# Designing a minibinder for a Trichinella protein

The target is the Golgi-associated PDZ and coiled-coil motif-containing protein from Trichinella, possibly a single domain of it.

Target sequence: MARPTDALTGDQAQQGVCFYASLEQVEKQFDRAFVDLDLLLGQVDIEQLELTLHGRRKLTILSAAFARLIHKCQSLFHANQSYQSFIIALSV

Starting binder sequence: DDDDDDDDDEELAADDEEWLTERAVEAYEEFLAQGGGASEAGDRAIVRRILDGMSPSERSSAKHAYRYAYFNAEDLSPDRREFLRLALLV

Backbone model:
Amino acid sequence: MARPTDALTGDQAQQGVCFYASLEQVEKQFDRAFVDLDLLLGQVDIEQLELTLHGRRKLTILSAAFARLIHKCQSLFHANQSYQSFIIALSV
Amino acid sequence: DDDDDDDDDEELAADDEEWLTERAVEAYEEFLAQGGGASEAGDRAIVRRILDGMSPSERSSAKHAYRYAYFNAEDLSPDRREFLRLALLV
């Protein structure tokens, strides 16, 4: 039974809880690997400092790309919820 | 393709850098205000409280800033680096 509403339905609200919980698990896995890689880079001999600095620059670029991907996932999820609300409004 | 002297990309990154760094500094200052630095278990609890005070979307944005600051803040003290590491892992 779908009725037009200006607010999220109960199903849509639960979808948000599940979506953000899933994203948080992905971020925790990334952050654990990120910190572990930094620890390994800190163990490299000081004579290879240029290699270590280059590695950290690559990690920065990778982290920025990861953040953009997370943001894109959030944007697509919110667009999908907007379309769901629009479809429900049309089904009257 | 391997050109890394693109001024437009560097300029946009510099603007993001300042904002990202500022977000990380604000979190570290709040951590200190709550008594951070006294013990590992206490620090973990403070960081968890700070993060739990954010919505999930805000936490994701904050962690992006923390990742950036972790490698790129020019005057990153050992204490601030340890805070950022803890904030990422909690």

Every structure and binding outcome described here comes from computational prediction, not from measurement.

## Trial 1

What happens when the binder's helix 3 takes S to R at position 60, R to H at 67, Y to N at 70 and F to L at 71?

Result: Predicted binding is much weaker than for the starting design, which remains the incumbent. The variant cannot be placed reliably on the target. Originally, binder R67 forms salt bridges with target E27 and D31 and lies against F30 and F34, while binder S60 hydrogen-bonds to target E27. Binder Y70 and F71 cover target F34 and D38. Shorter, mostly neutral histidine is probably a poor substitute for arginine, but no single substitution can be blamed.

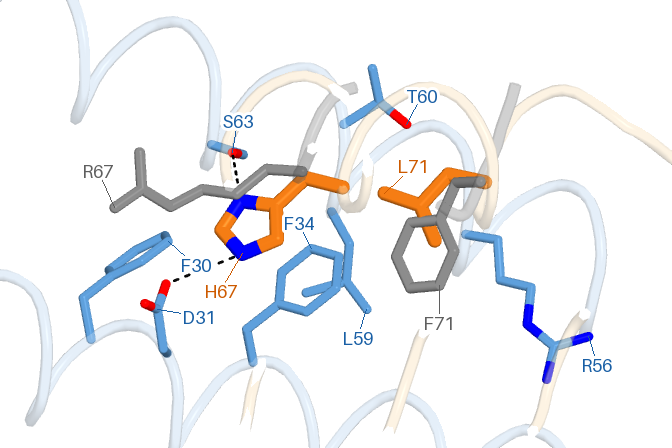
R to H at 67 and F to L at 71 near target F30, D31 and F34, with old side chains gray, new ones orange and target residues blue. Here and below, any dashes link polar atoms that lie close in one sampled model; the text goes by what most predictions agree on, which may be fewer bonds.

## Trial 2

How does helix 3 respond to H to Y at position 64 with Y to E at 68?

Result: Predicted binding is reduced, and the incumbent stays. Binder H64 rests on target A67 and binder Y68 on target T60, but the variant has no dependable pose. A larger ring may crowd the alanine, or glutamate may cover the threonine poorly.

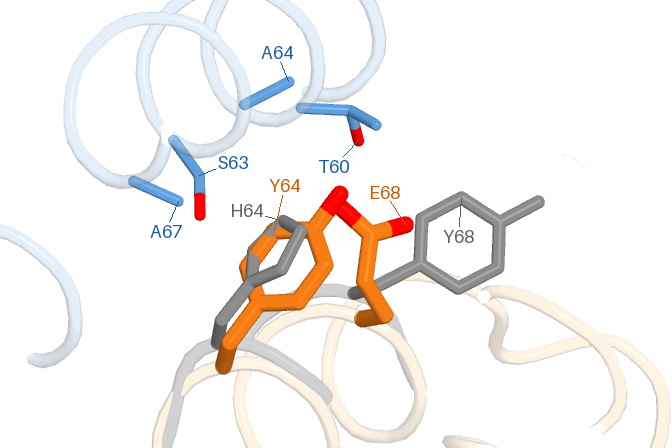
H to Y at 64 and Y to E at 68 beside target T60, A64 and A67.

## Trial 3

What follows from P to F at position 56, F to Y at 71 and N to K at 72 in helix 3, plus R to W at 85 in helix 4?

Result: The variant is predicted to bind more weakly and is dropped. In the incumbent, binder P56 meets target Y20, binder N72 hydrogen-bonds to target T60, and binder R85 touches target V35. The added bulk or the loss of asparagine's amide could matter, though the new pose is too uncertain to tell.

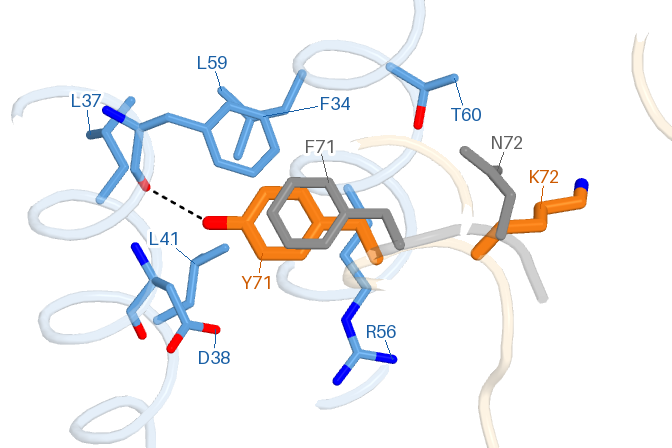
F to Y at 71 and N to K at 72 near target F34, D38, R56 and T60.

## Trial 4

Does K to R at position 63, in helix 3, make a difference?

Result: Predicted binding is essentially unchanged, so the incumbent stays. Arginine keeps lysine's salt bridge with target D31 and also touches target K28, while binder Y68 loses contact with target T60. Either positive side chain appears to serve here.

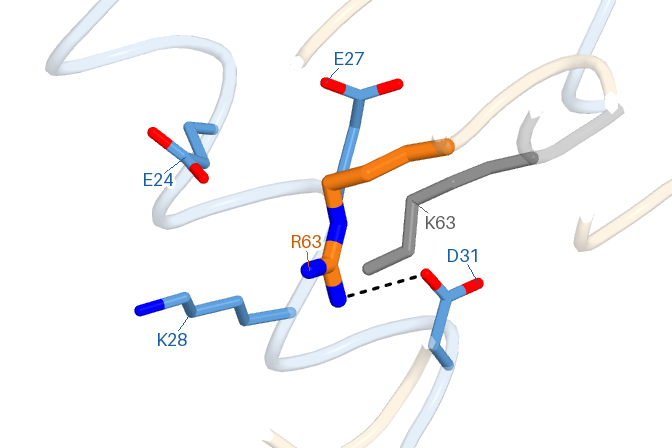
K to R at 63 among target E24, E27, K28 and D31.

## Trial 5

What about P to S at position 56, R to A at 59 and S to D at 60 in helix 3, with R to Q at 81 in helix 4?

Result: Predicted binding is sharply reduced, and none of these is kept. No reliable pose emerges. Alanine cannot make binder R59's salt bridge with target E24, and aspartate puts a negative charge where binder S60 hydrogen-bonds to target E27. Binder R81, which grazes target D38, also loses its charge. Together, these changes probably make a poor match for an acidic surface.

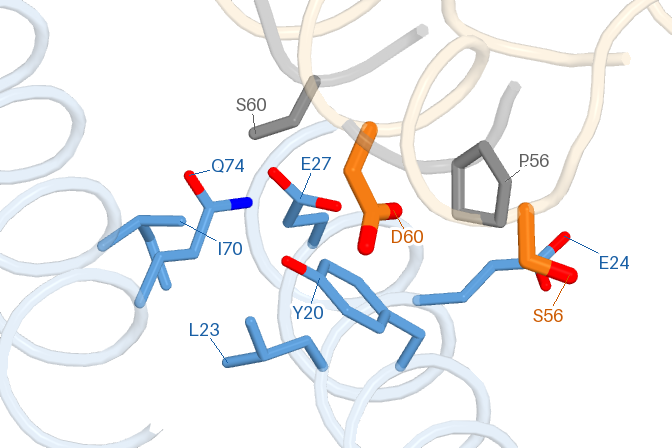
S to D at 60 and P to S at 56 near target Y20, E24 and E27.

## Trial 6

Where do R to Q at position 59 in helix 3 and L to I at 89 in helix 4 lead?

Result: Predicted binding is weaker, leaving the incumbent in place. Neutral glutamine cannot form a salt bridge with target E24, and isoleucine, branched nearer the backbone, may fit target V35 differently from leucine. With the pose uncertain, either could be responsible.

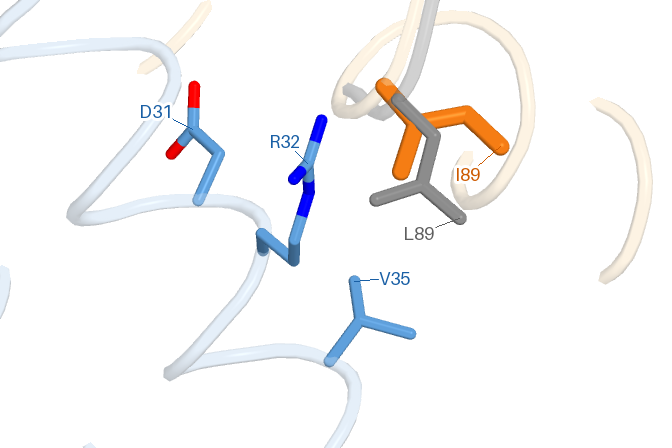
L to I at 89 beside target D31, R32 and V35.

## Trial 7

What is the effect of Y to P at position 68, within helix 3?

Result: The design is predicted to bind far more weakly and is set aside. The ring that lies against target T60 is gone, and the complex is no longer modelled with confidence. Proline also lacks the backbone NH needed for helical hydrogen bonding, so it probably distorts the main binding helix.

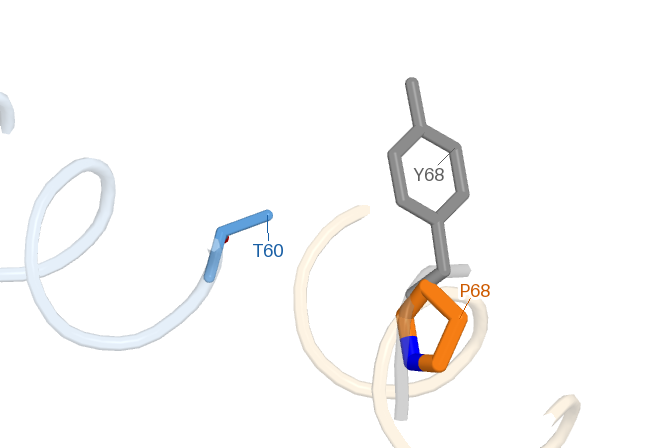
Y to P at 68 next to target T60.

## Trial 8

How does the binder fare with F to Q at position 71, also in helix 3?

Result: Predicted binding is greatly improved, and this variant becomes the incumbent. Phenylalanine lies against target F34, D38, R56 and L59, a mixture of greasy and charged side chains. Glutamine keeps contact with F34 and L59 and adds a hydrogen bond to D38. A slim, neutral amide seems to suit this site because it can partner the aspartate, which a phenyl ring merely covers.

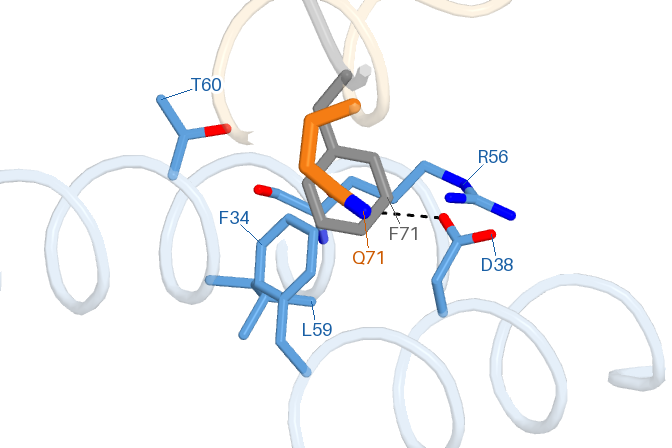
F to Q at 71 among target F34, D38, R56 and L59.

## Trial 9

What comes of H to F at position 64, R to K at 67 and Q to W at 71 in helix 3, with L to K at 88 in helix 4?

Result: Predicted binding is far weaker, so the incumbent stays. The variant finds no trustworthy pose. Tryptophan replaces the amide that bonds to target D38, and lysine lacks the flat guanidinium group that binder R67 brings to the site around target D31 and F34. Binder L88, which also touches those residues, becomes charged. Any of these could contribute, as could phenylalanine beside target A64 and A67.

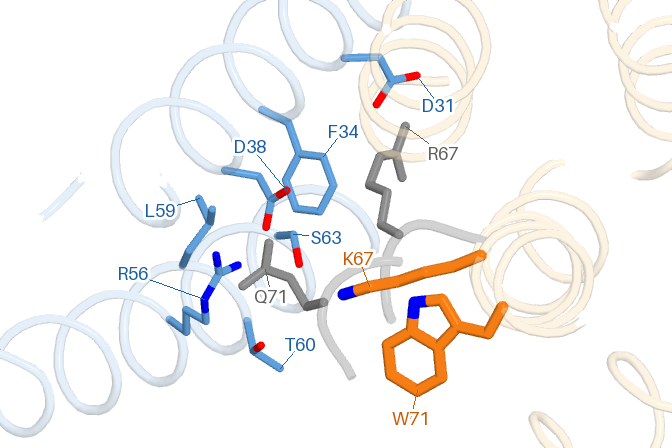
Q to W at 71 and R to K at 67, overlaid on the earlier design's pose near target D31, F34 and D38.

## Trial 10

Do E to N at position 10, in a loop, and S to E at 61, in helix 3, matter?

Result: Predicted binding is about the same, and neither is adopted. Binder position 10 has no persistent target contact before or after, and the new E61 only brushes target H71. Both appear peripheral.

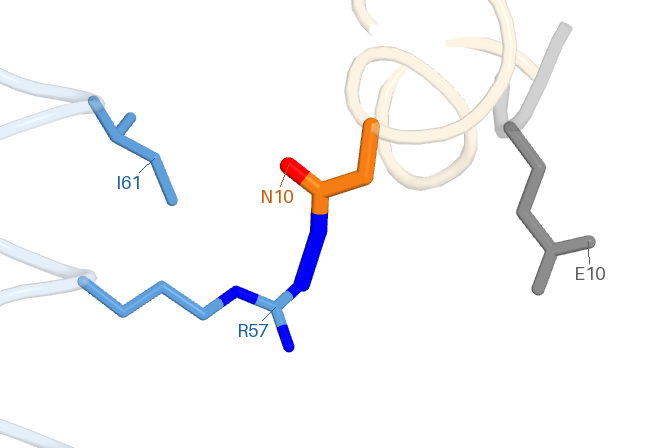
E to N at 10 near target R57 and I61, with the old binder overlaid on the new pose.

## Trial 11

What happens with P to M at position 56 and Q to E at 71, both in helix 3?

Result: The variant is predicted to bind much more weakly and is discarded. Its placement is uncertain. Glutamate has nearly glutamine's shape, but it trades a hydrogen-bond donor for a negative charge beside target D38. Repulsion is plausible, although replacing the proline that meets target Y20 may also count.

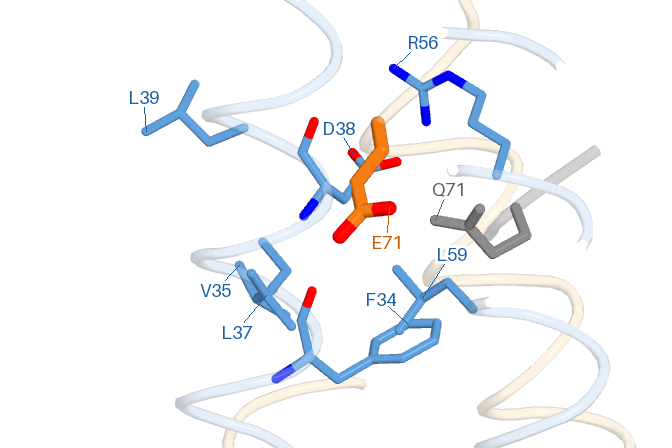
Q to E at 71, overlaid on the earlier design's pose near target F34, D38 and R56.

## Trial 12

How does E to N at loop position 10 combine with Y to L at 70 in helix 3?

Result: Predicted binding is stronger, and both substitutions enter the incumbent. Binder N10 only grazes target R68. Leucine keeps tyrosine's contact with target D38 but not with F34. Nearby, binder Q71 gains a hydrogen bond to target R56 and binder R85 a salt bridge with target D38, while binder R67 loses its bridge to target E27. The smaller leucine may let its neighbors settle better, though it is not tested alone.

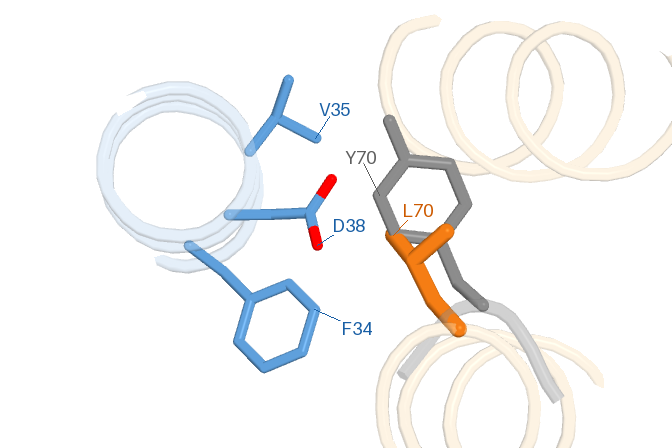
Y to L at 70 beside target F34, V35 and D38.

## Trial 13

What does D to E at position 16, in helix 1, do?

Result: Predicted binding is effectively unchanged, and the incumbent stays. Neither side chain holds a contact with the target. A salt bridge between binder R59 and target E24 reappears elsewhere, without evident benefit.

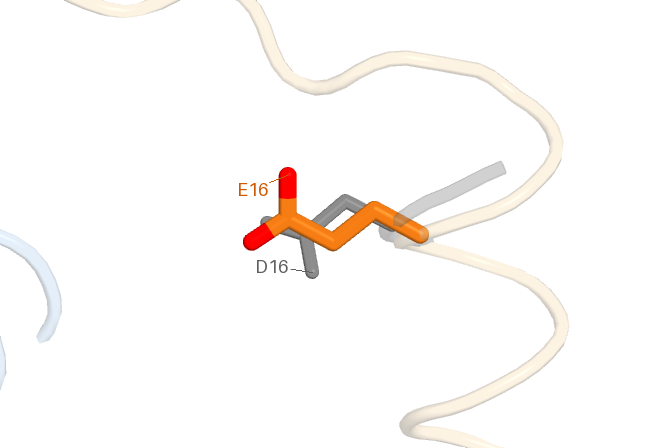
D to E at 16, with no target residue near enough to show.

## Trial 14

What if D to E at position 16 comes with S to P at 57 and K to R at 63 in helix 3, and R to I at 85 in helix 4?

Result: Predicted binding is improved, and the whole set is carried forward. Binder P57 rests against target Y20, whereas serine only skims target Q74. Binder R63 bridges to target E24 as well as D31, despite the positive target K28 nearby. Binder I85 gives up arginine's bridge to target D38 but offers a hydrophobic partner for V35. The substitutions at 16 and 63 each make little difference alone in earlier trials, which points to 57, 85 or the combination.

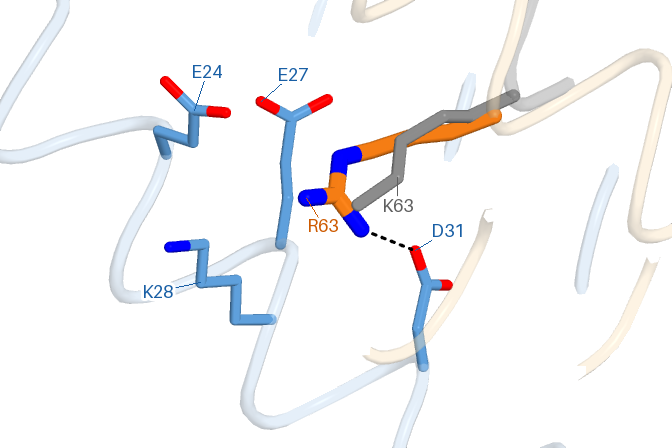
K to R at 63 facing target E24, E27, K28 and D31.

## Trial 15

How does L to W at position 70, in helix 3, turn out?

Result: Predicted binding is reduced, so leucine stays. Tryptophan reaches target F34 and L39 and hydrogen-bonds to D38. However, binder Q71 swaps its hydrogen bond with target R56 for one with T60, and binder R81 loses a salt bridge with target D38. As with tyrosine, a large ring here seems to make contacts at its neighbors' expense.

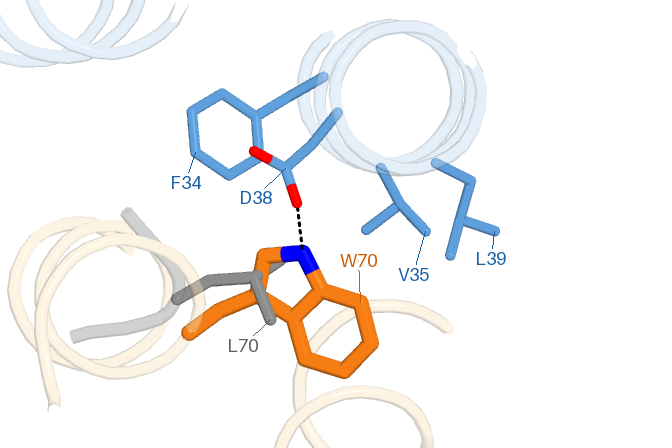
L to W at 70 beside target F34, D38 and L39.

## Trial 16

What follows from R to K at position 63 with R to Q at 67, both in helix 3?

Result: Predicted binding is much weaker, and the incumbent stands. No convincing pose is found. Binder R67 pairs with target D31, hydrogen-bonds to target S63 and lies against F30 and F34, and glutamine lacks both its charge and its reach. Since lysine serves at 63 in earlier designs, the substitution at 67 is the likelier cause.

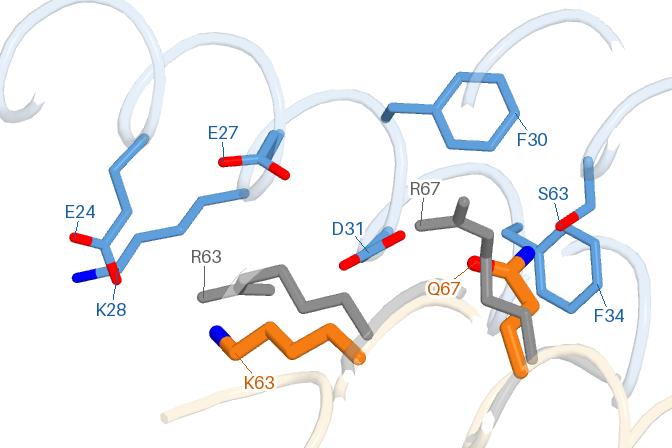
R to Q at 67 and R to K at 63, overlaid on the earlier design's pose near target E24, D31 and F34.

## Trial 17

What about R to K at position 63 and H to R at 64 in helix 3, with R to K at 81 and L to K at 88 in helix 4?

Result: This variant is predicted to bind far more weakly and is not kept. Its pose is unreliable. Positions 63 and 81 stay positive, but new charges arrive where binder H64 meets target A67 and binder L88 meets target D31 and V35. The alanine and valine may suit charged partners poorly, though no substitution is isolated.

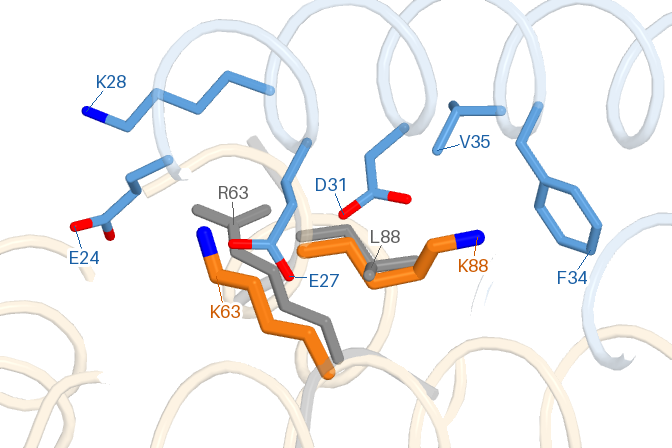
R to K at 63 and L to K at 88, overlaid on the earlier design's pose near target E24, D31 and V35.

## Trial 18

Does E to Y at loop position 11 alter the outcome?

Result: Predicted binding is roughly unchanged, so the incumbent stays. A salt bridge with target R68 gives way to contact with target I61, apparently an even exchange.

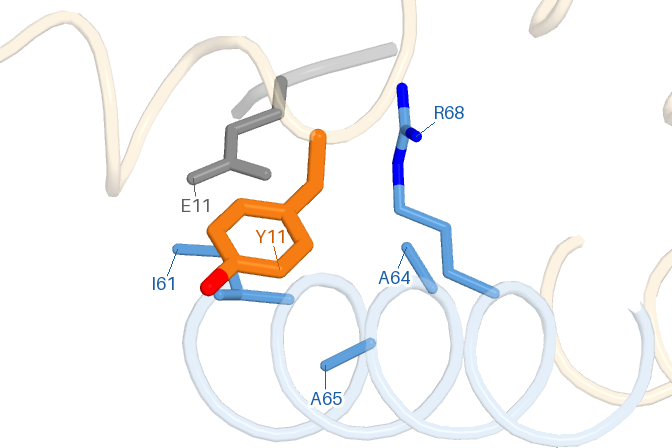
E to Y at 11 near target I61 and R68.

## What this target wants

The best design comes from trial 14. It has a confidently modelled interface and is predicted to bind far more tightly than the start. It carries E to N at 10, D to E at 16, S to P at 57, K to R at 63, Y to L at 70, F to Q at 71 and R to I at 85.

Final binder sequence: DDDDDDDDDNELAADEEEWLTERAVEAYEEFLAQGGGASEAGDRAIVRRILDGMSPPERSSARHAYRYALQNAEDLSPDRREFLILALLV

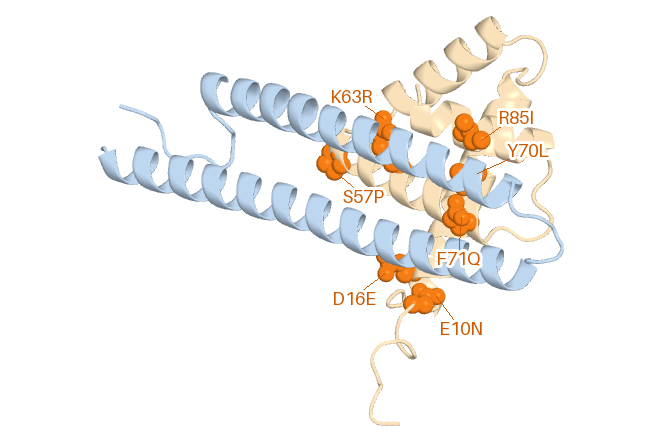
The final complex, with the target pale blue, the binder pale orange and side chains that differ from the start as orange spheres.

The predictions favor a binder whose helix 3 lays positive side chains along the target's acidic stripe of E24, E27 and D31: arginine at 59 and 67, and arginine or lysine at 63. Every variant replacing R67 has much weaker predicted binding, though always alongside other substitutions. The clearest preference is for neutral glutamine at binder position 71, between target F34, D38, R56 and L59, with leucine favored over a large aromatic at 70.

Around this core, the best model has binder prolines 56 and 57 against target Y20, binder H64 against target A67, and binder S60 and N72 hydrogen-bonding to target E27 and T60, respectively. From helix 4, hydrophobic I85, L88 and L89 surround target V35, and R81 pairs with target D38.

The predictions argue against proline at binder position 68 and tryptophan at 70. More tentatively, since the evidence comes from combined substitutions, they disfavor acidic residues at 60 or 71, lysine at 88, and losing the positive charge at 59 or 67.